# Side-chain requirements of a minibinder for a DUF3795 protein

The surface that this minibinder covers on its target, a DUF3795 domain-containing protein from Bacillota, centres on a helical stretch bearing two tyrosines and an arginine. Beside it lie a patch of nonpolar side chains and a loop that offers backbone groups for hydrogen bonding.

Target sequence: MPNELIAYCGLYCGACSFKVAFEENNREHIIRMPAYYDRLKNEPLEFCHGCRLENQCGDCSIRDCARDREIEYCSLCDDFPCKILKEFNNDGKPHHAESISNLNLLKDIGKEKWLELQKEKWTCTKCNSRYSWYLKQCQKC

Starting binder sequence: SEQERLEYLLKYVKRMVEHAENKKNKKIKEVFQQAKDAGFTQDEILYEVGDYAEENGYPQIVLFRIFHLFI

Structure prediction before any mutation:
């Protein structure tokens, strides 16, 4: 379970809009996604259990490369940060833009502390409501 | 014509959906770029993906595979 929340590319899956919506039974995390996701807003919330255990999202060049090199995540790679990862980090999605910094932090402090900090980052300090990639604003306060 | 434009867009959309069924995300991105190079906007492509997939009964995971690549 903890390893499920650390993507090879440095995403924190505990803040995934679909995962938080499912775990919290709160579709606001899906409703706040861009409008062309509207077709998914009325459907079952569960799609992905992380890139390590199940691959419902399809192939991923970053994951495949990390698996081929037998590294647990990309900051452990001698070529880090590589061209593919830089392109992912800079593809215009706000949560992807954190990938390289997340991976640097993961290398510096280890998985356990990293998971604690990510959970803290994606939780409201006043009421403990969970944030997600497209809803980083407390809904109760 | 708009009908002729839609017919060209559907050629790309069908290929994107086929690749999504096969979990080939790299291929989805390649076809998307081809559609962009042909003059279609991201909105045109992704809304038509949604229309096509729904009209043809594709499961929601297929839409998710495409949409999450571009948002």
């Amino acid at each position: 379970m903890p390893n499920e929340l650390i993507a090879y590319c440095g995403l924190y899956c505990g803040a995934c809009s679909f995962k938080v919506a499912f775990e919290e039974n709160n579709r606001e995390h899906i409703i706040r996604m861009p409008a062309y996701y509207d077709r998914l807003k009325n459907e079952p919330l569960e799609f992905c259990h992380g890139c390590r255990l199940e691959n419902q999202c399809g192939d991923c060049s970053i994951r495949d490369c990390a698996r081929d090199r037998e590294i647990e995540y990309c900051s452990l790679c001698d070529d880090f940060p590589c061209k593919i990862l830089k392109e992912f980090n800079n593809d215009g999605k706000p949560h992807h833009a954190e990938s390289i910094s997340n991976l640097n932090l993961l290398k510096d402090i280890g998985k356990e502390k990293w998971l604690e900090l990510q959970k803290e980052k994606w939780t409201c300090t006043k009421c403990n409501s969970r944030y997600s990639w497209y809803l980083k604003q407390c809904q109760k306060c | 014509s708009e009908q002729e434009r839609l017919e060209y867009l559907l050629k790309y959309v069908k290929r994107m959906v086929e690749h999504a069924e096969n979990k080939k995300n790299k291929k989805i991105k390649e076809v998307f770029q081809q559609a962009k190079d042909a003059g279609f906007t991201q909105d045109e492509i992704l809304y038509e993906v949604g229309d096509y997939a729904e009209e043809n009964g594709y499961p929601q995971i297929v839409l998710f595979r495409i949409f999450h690549l571009f948002i």

The 71-residue binder meets the tyrosines and arginine with helices 3 and 4, and the loop chiefly with the region where helix 2 begins. All structures and binding effects described here, however plausible, are computed predictions rather than measurements. Each variant is compared with the parent sequence, meaning the best design up to that point.

## 1. Lys23Leu

Binder Lys23, in the loop before helix 2, rests against target Gly58, hydrogen-bonds to the Asn55 backbone and pairs its own backbone with that of Asp59. The prediction for Lys23Leu is reduced binding, and lysine stays. The variant cannot be placed reliably on the target, so its contacts offer no explanation.

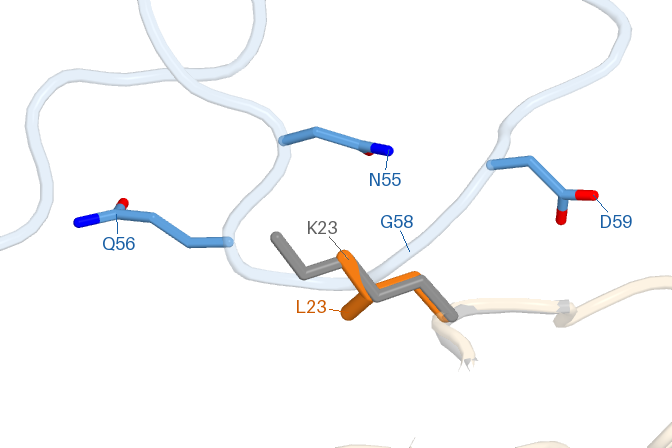
Lys23Leu beside target Asn55, Gly58 and Asp59, with the old side chain gray, the new one orange and target residues blue. Each close-up shows one of several predicted models, with close polar atoms joined by dashes; some don't hold up in repeat predictions, and the text doesn't count them.

## 2. Tyr47Asn

Tyr47, on binder helix 3, lies against target Tyr36. Tyr47Asn is expected to strengthen the complex and enters the parent sequence. The Asn47 backbone hydrogen-bonds to target Arg39, and binder Phe64 reaches target Tyr37, although binder Lys23 loses its bond to Asn55. A smaller side chain may let the helices settle more favorably.

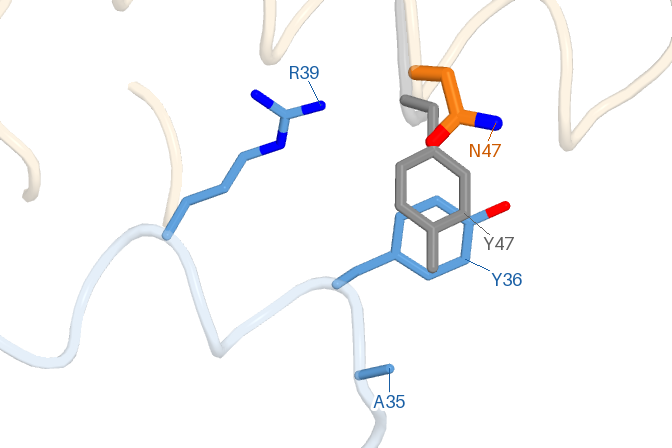
Tyr47Asn with target Ala35, Tyr36 and Arg39.

## 3. Phe67Tyr

On binder helix 4, Phe67 sits among target Tyr36, Tyr37, Arg39 and Leu40. The model suggests that Phe67Tyr leaves affinity higher than before, and the mutation is carried forward. Tyrosine gives up Leu40 but adds a hydrogen bond to Arg39, while the binder's Ile71 backbone bonds to target Lys93. The hydroxyl probably supplies a polar anchor while the ring preserves most of the packing.

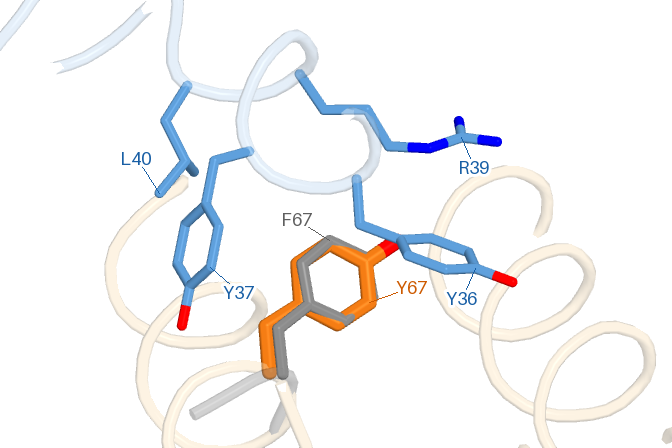
Phe67Tyr among target Tyr36, Tyr37, Arg39 and Leu40.

## 4. Arg65Lys + Phe70Leu

In binder helix 4, Arg65 hydrogen-bonds to the backbone of target Gln56 and contacts Cys57, whereas Phe70 only grazes Lys93. In the Arg65Lys + Phe70Leu variant, predicted recognition of the target is far poorer, and neither mutation is kept. No dependable bound arrangement emerges. The shorter lysine may fail to reproduce arginine's bond, but the two effects cannot be separated.

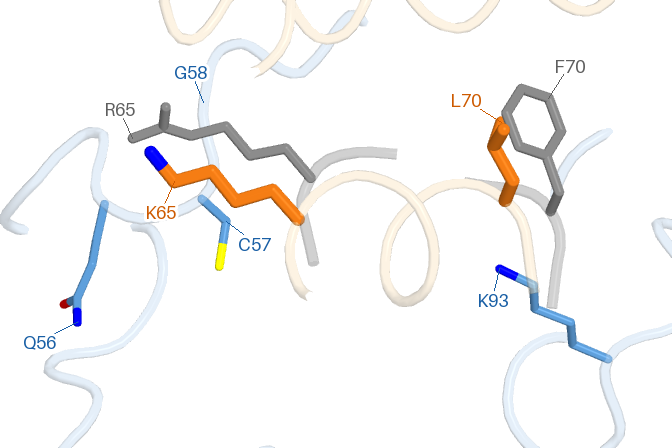
Arg65Lys + Phe70Leu with target Gln56, Cys57 and Lys93.

## 5. Ile71Ser

The binder's terminal Ile71 nestles against target Pro34, Tyr36 and Tyr37, its backbone bonding to Tyr37 and Lys93. For Ile71Ser, the computed binding verdict is unfavorable, so isoleucine remains. Serine merely brushes Tyr36 and Lys93, and binder Asn25 and Lys26 lose contacts with target Asp59. A small polar group seems a poor cover for these rings.

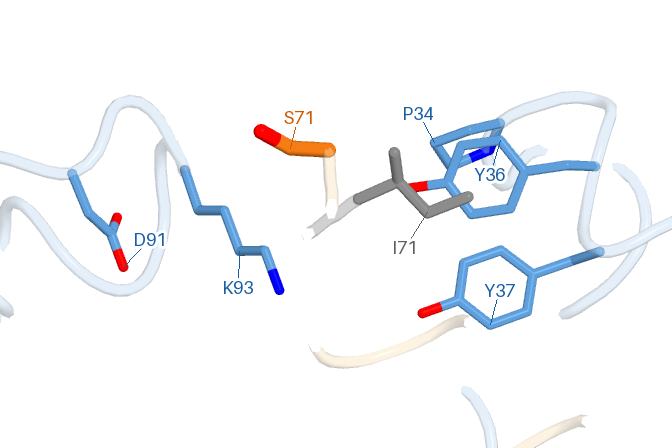
Ile71Ser near target Pro34, Tyr36, Tyr37 and Lys93.

## 6. Asn25Asp

Asn25, on binder helix 2, lies over target Gly58 and Asp59 and hydrogen-bonds to the backbones of Cys57 and Asp59. In the prediction, Asn25Asp appears to compromise binding severely, and it is discarded. The binder's placement becomes uncertain. Aspartate lacks the amide's hydrogen-bond donor and would bring negative charge toward Asp59, either of which could be responsible.

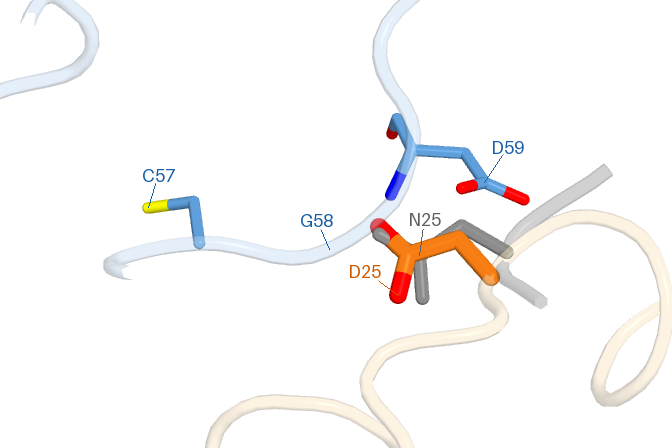
Asn25Asp beside target Cys57, Gly58 and Asp59.

## 7. Lys23Asn

In the parent sequence, Lys23 touches target Gly58 and shares a backbone hydrogen bond with Asp59. The prediction for Lys23Asn is greatly reduced binding, so lysine is retained. Asparagine gains a bond to the Gly58 backbone, but binder Arg65 leaves target Cys57 and binder Ile71 loses its bond to target Lys93. The local gain may come at the expense of the wider fit.

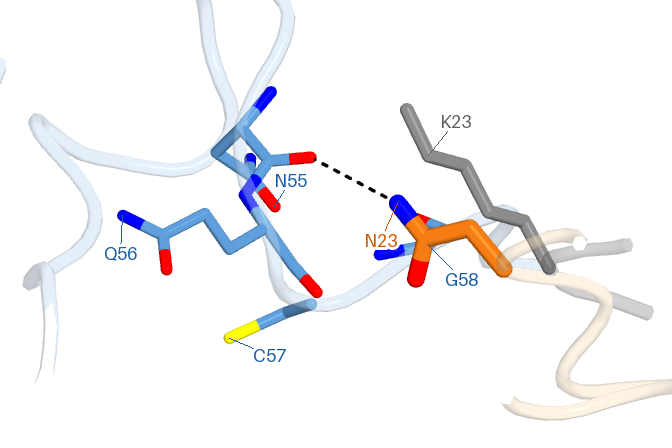
Lys23Asn along target Asn55, Gln56, Cys57 and Gly58.

## 8. Gln60Lys + Tyr67Met

Gln60, on binder helix 4, contacts target Leu40 and Glu43 and bonds to the Arg39 backbone; binder Tyr67 engages Tyr36, Tyr37 and Arg39. Gln60Lys + Tyr67Met is expected to weaken the complex and is set aside. Lysine keeps the packing without the bond, and methionine holds only Tyr37. Both positions thus release Arg39, a plausible shared cause.

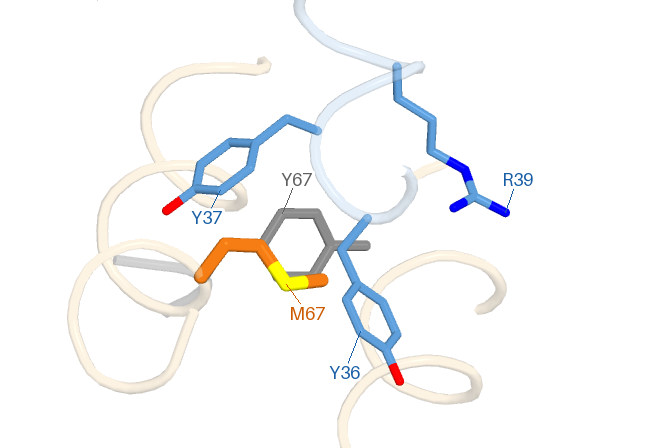
Tyr67Met with target Tyr36, Tyr37 and Arg39.

## 9. Glu54Val

Glu54, on binder helix 3, forms a salt bridge with target Arg39. The model suggests that Glu54Val leaves affinity lower than before, and glutamate stays. Valine still touches the arginine but cannot pair with its charge, and binder Gly50 and Tyr67 lose their hydrogen bonds to it. The salt bridge may therefore position Arg39 for other partners.

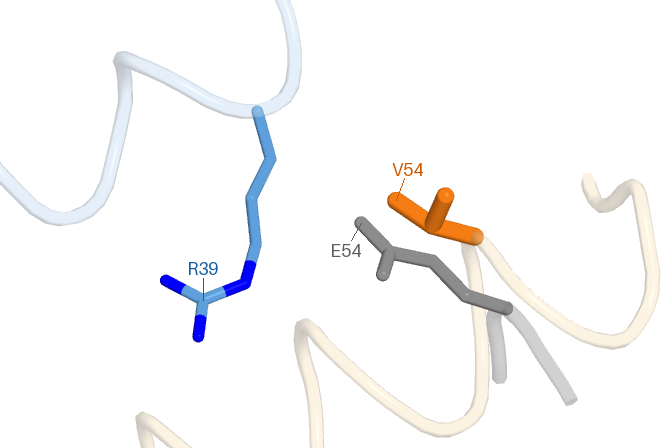
Glu54Val beside target Arg39.

## 10. Lys23Leu + Tyr67Ile

Binder Lys23 meets target Gly58 and Asp59, while binder Tyr67 spans target Tyr36, Tyr37 and Arg39. With Lys23Leu + Tyr67Ile, modelled recognition is poorer, and the parent sequence stands. Leucine preserves the loop contacts, isoleucine loses Arg39, and binder His68 loses contacts with target Tyr37 and Cys57. Since Lys23Leu is unfavorable alone in the starting design, Tyr67Ile need not be the sole cause.

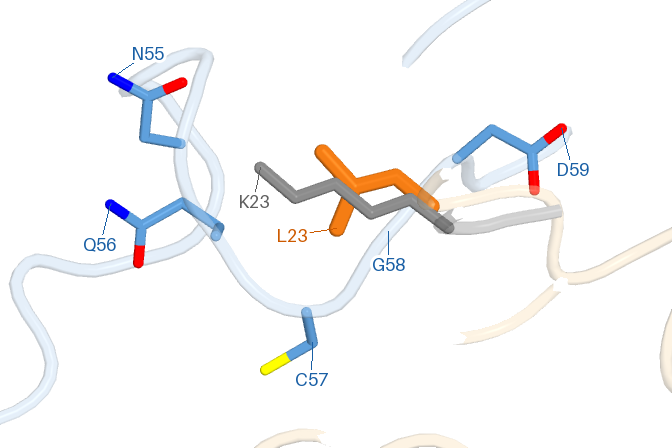
Lys23Leu along the target loop from Asn55 to Asp59.

## 11. Asn25Val + Ile71Pro

Binder Asn25 bonds to the target backbone at Cys57 and Asp59, and binder Ile71 covers target Pro34, Tyr36 and Tyr37. For Asn25Val + Ile71Pro, the predicted binding verdict is strongly unfavorable, and both are dropped. Valine retains packing without hydrogen bonds, while proline only skims the target. Despite new bonds from binder Asn47 and His68, two separate anchors seem to loosen together.

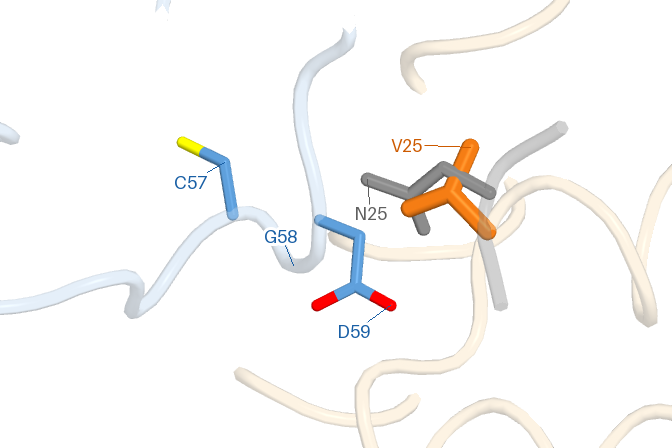
Asn25Val with target Cys57, Gly58 and Asp59.

## 12. Lys23Gly

Binder Lys23 leans on target Gly58 and bonds to Asp59 through its backbone. Lys23Gly appears roughly neutral for computed binding and is not adopted. Glycine loses the packing but keeps the backbone bond. The lysine side chain thus seems dispensable, and leucine and asparagine may fare badly because their branched shapes fit poorly here.

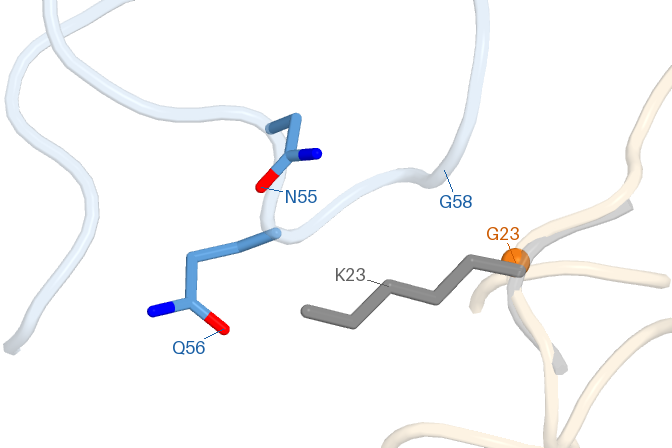
Lys23Gly near target Asn55, Gln56 and Gly58.

## 13. Glu54Lys + Phe64Leu

Binder Glu54 pairs with target Arg39, and Phe64, on binder helix 4, rests on target Phe18 and Cys57. The prediction for Glu54Lys + Phe64Leu is reduced binding, so neither is retained. Lysine finds no lasting partner, leucine trades Cys57 for Leu40, and binder Tyr67 disengages from Arg39. Charge reversal plausibly displaces the arginine, though the lost aromatic ring may also matter.

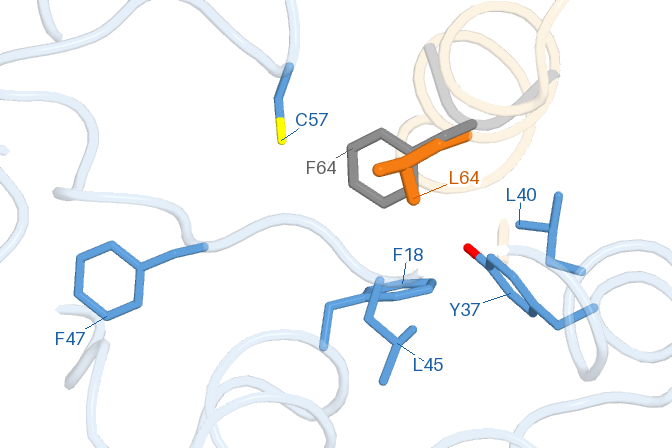
Phe64Leu among target Phe18, Tyr37, Leu40, Leu45 and Cys57.

## 14. Ile61Leu

Ile61, on binder helix 4, makes only glancing contact with target Gln56. Ile61Leu is expected to leave the strength of the complex about unchanged, and isoleucine stays. Leucine's contact is equally marginal, consistent with a peripheral position that contributes little.

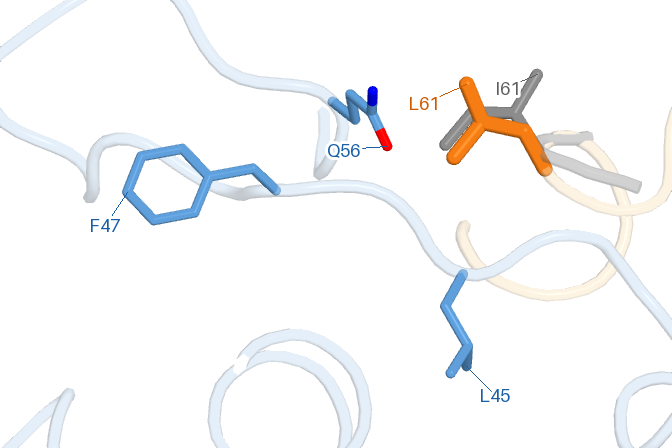
Ile61Leu near target Leu45, Phe47 and Gln56.

## 15. Ile71Gln

Binder Ile71 presents a nonpolar surface to target Pro34, Tyr36 and Tyr37. The model suggests that Ile71Gln leaves affinity far lower than before, and it is rejected. Glutamine abandons those residues to contact target Lys93 and hydrogen-bond to Tyr134. The new polar interaction apparently cannot repay the lost hydrophobic packing.

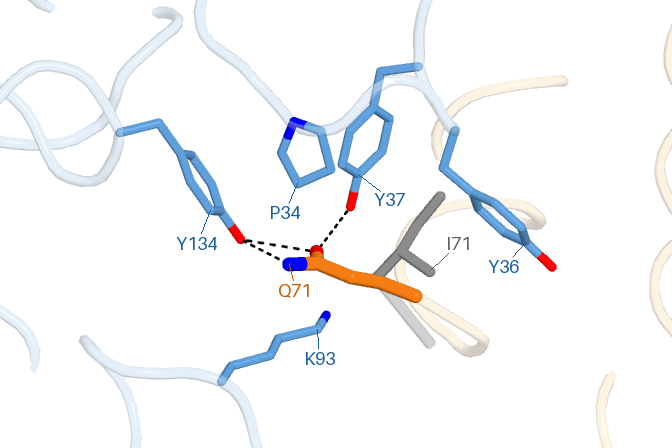
Ile71Gln with target Pro34, Tyr36, Tyr37, Lys93 and Tyr134.

## 16. Ile61Phe

Binder Ile61 scarcely reaches target Gln56. In the Ile61Phe variant, predicted recognition is essentially intact, and the parent sequence stands. The ring lies against target Glu46 and Gln56, while binder Ile71 loses its backbone bond to target Lys93. The added packing may be worth little, or may be offset by that loss.

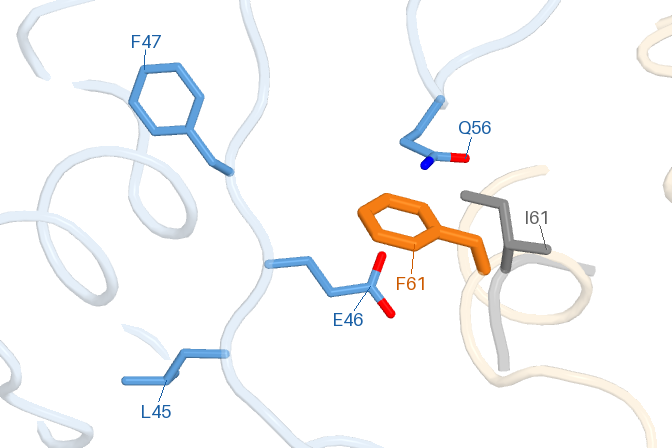
Ile61Phe beside target Leu45, Glu46, Phe47 and Gln56.

## 17. Asp51Lys

Asp51, on binder helix 3, makes its own salt bridge with target Arg39. For Asp51Lys, the modelled binding verdict is unfavorable, and aspartate remains. Lysine hardly meets the arginine, which also loses its hydrogen bonds to binder Gly50 and Tyr67. As at position 54, an acid seems to organize the network around Arg39.

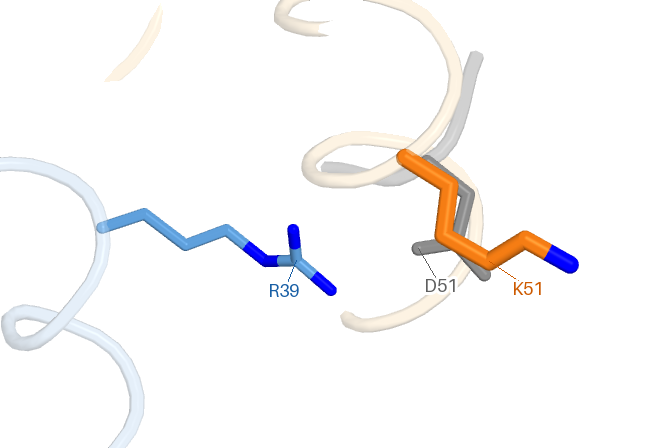
Asp51Lys beside target Arg39.

## 18. Tyr67Gln + Ile71Tyr

Binder Tyr67 and Ile71 both cover target Tyr36 and Tyr37, and also reach Arg39 and Pro34, respectively. In the prediction, Tyr67Gln + Ile71Tyr appears to compromise binding, and the pair is not kept. Glutamine touches Tyr37 and bonds to the Tyr36 backbone but loses Arg39; the new tyrosine contacts only Tyr36. Thinner packing at either position could explain the result.

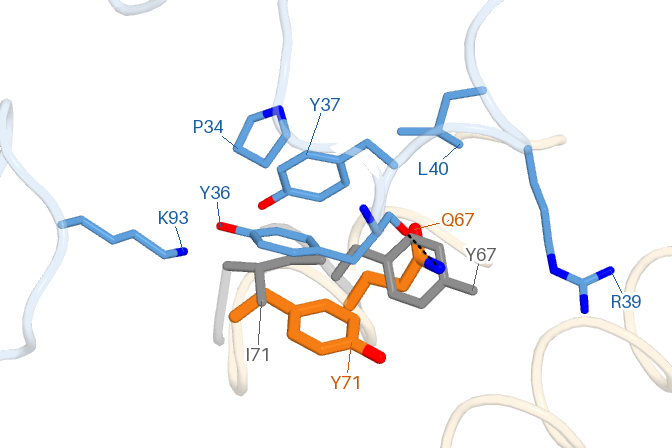
Tyr67Gln + Ile71Tyr with target Pro34, Tyr36, Tyr37 and Arg39.

## 19. Gln60Asp + Phe64Tyr

Binder Gln60 bonds to the backbone of target Arg39 and contacts Leu40 and Glu43, while binder Phe64 touches target Phe18 and Cys57. The prediction for Gln60Asp + Phe64Tyr is enhanced binding, and both mutations are adopted. Aspartate keeps Leu40 and bonds to the backbone of target Lys41, although it sits near the like charge of Glu43. Tyrosine extends the ring's contacts to target Tyr37, Leu40 and Leu45. Fuller packing, the new bond or both may account for the gain, as neither mutation is examined alone.

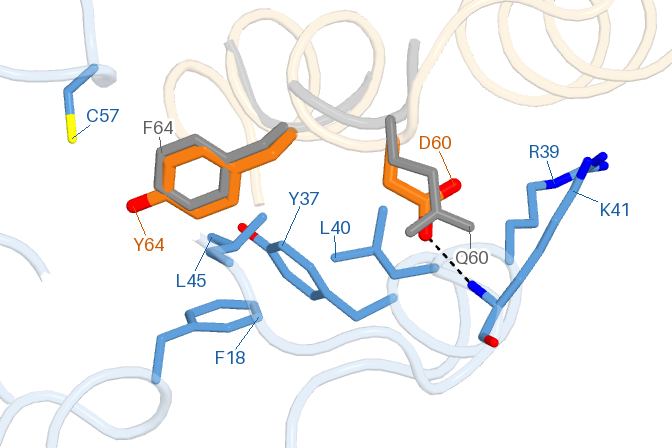
Gln60Asp + Phe64Tyr among target Phe18, Tyr37, Leu40, Lys41, Leu45 and Cys57.

## The resulting design

The best design combines Tyr47Asn + Gln60Asp + Phe64Tyr + Phe67Tyr. It is predicted to bind far better than the starting sequence, with a confidently modelled interface.

Final binder sequence: SEQERLEYLLKYVKRMVEHAENKKNKKIKEVFQQAKDAGFTQDEILNEVGDYAEENGYPDIVLYRIYHLFI

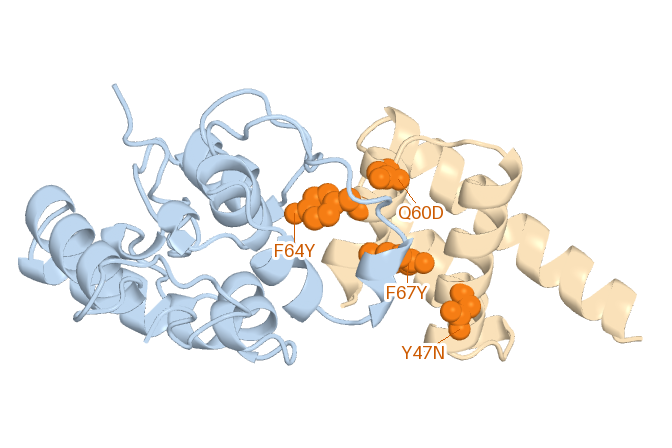
The whole final complex, with the target pale blue, the binder pale orange and side chains that differ from the start as orange spheres.

## What the target asks of a binder

The predictions favor a binder that surrounds target Arg39 with acids at positions 51 and 54 and a tyrosine at 67, whose ring also covers target Tyr36 and Tyr37. Isoleucine at binder position 71 completes that nonpolar cover. Along the target loop from Gln56 to Asp59, they favor asparagine at 25 for its bonds to the backbone, and probably arginine at 65, although that position is varied only in a pair. Asparagine is preferred to tyrosine at binder position 47, and binder Asp60 and Tyr64 are favored together over the patch around target Leu40.

The same predictions argue against removing or reversing the negative charges near target Arg39, and against aspartate at binder position 25, serine or glutamine at 71, and leucine or asparagine at 23, where glycine is tolerated. Every variant lacking an aromatic ring at 67 also fares worse, though each carries a second mutation. Binder position 61 accepts leucine or phenylalanine with little predicted consequence.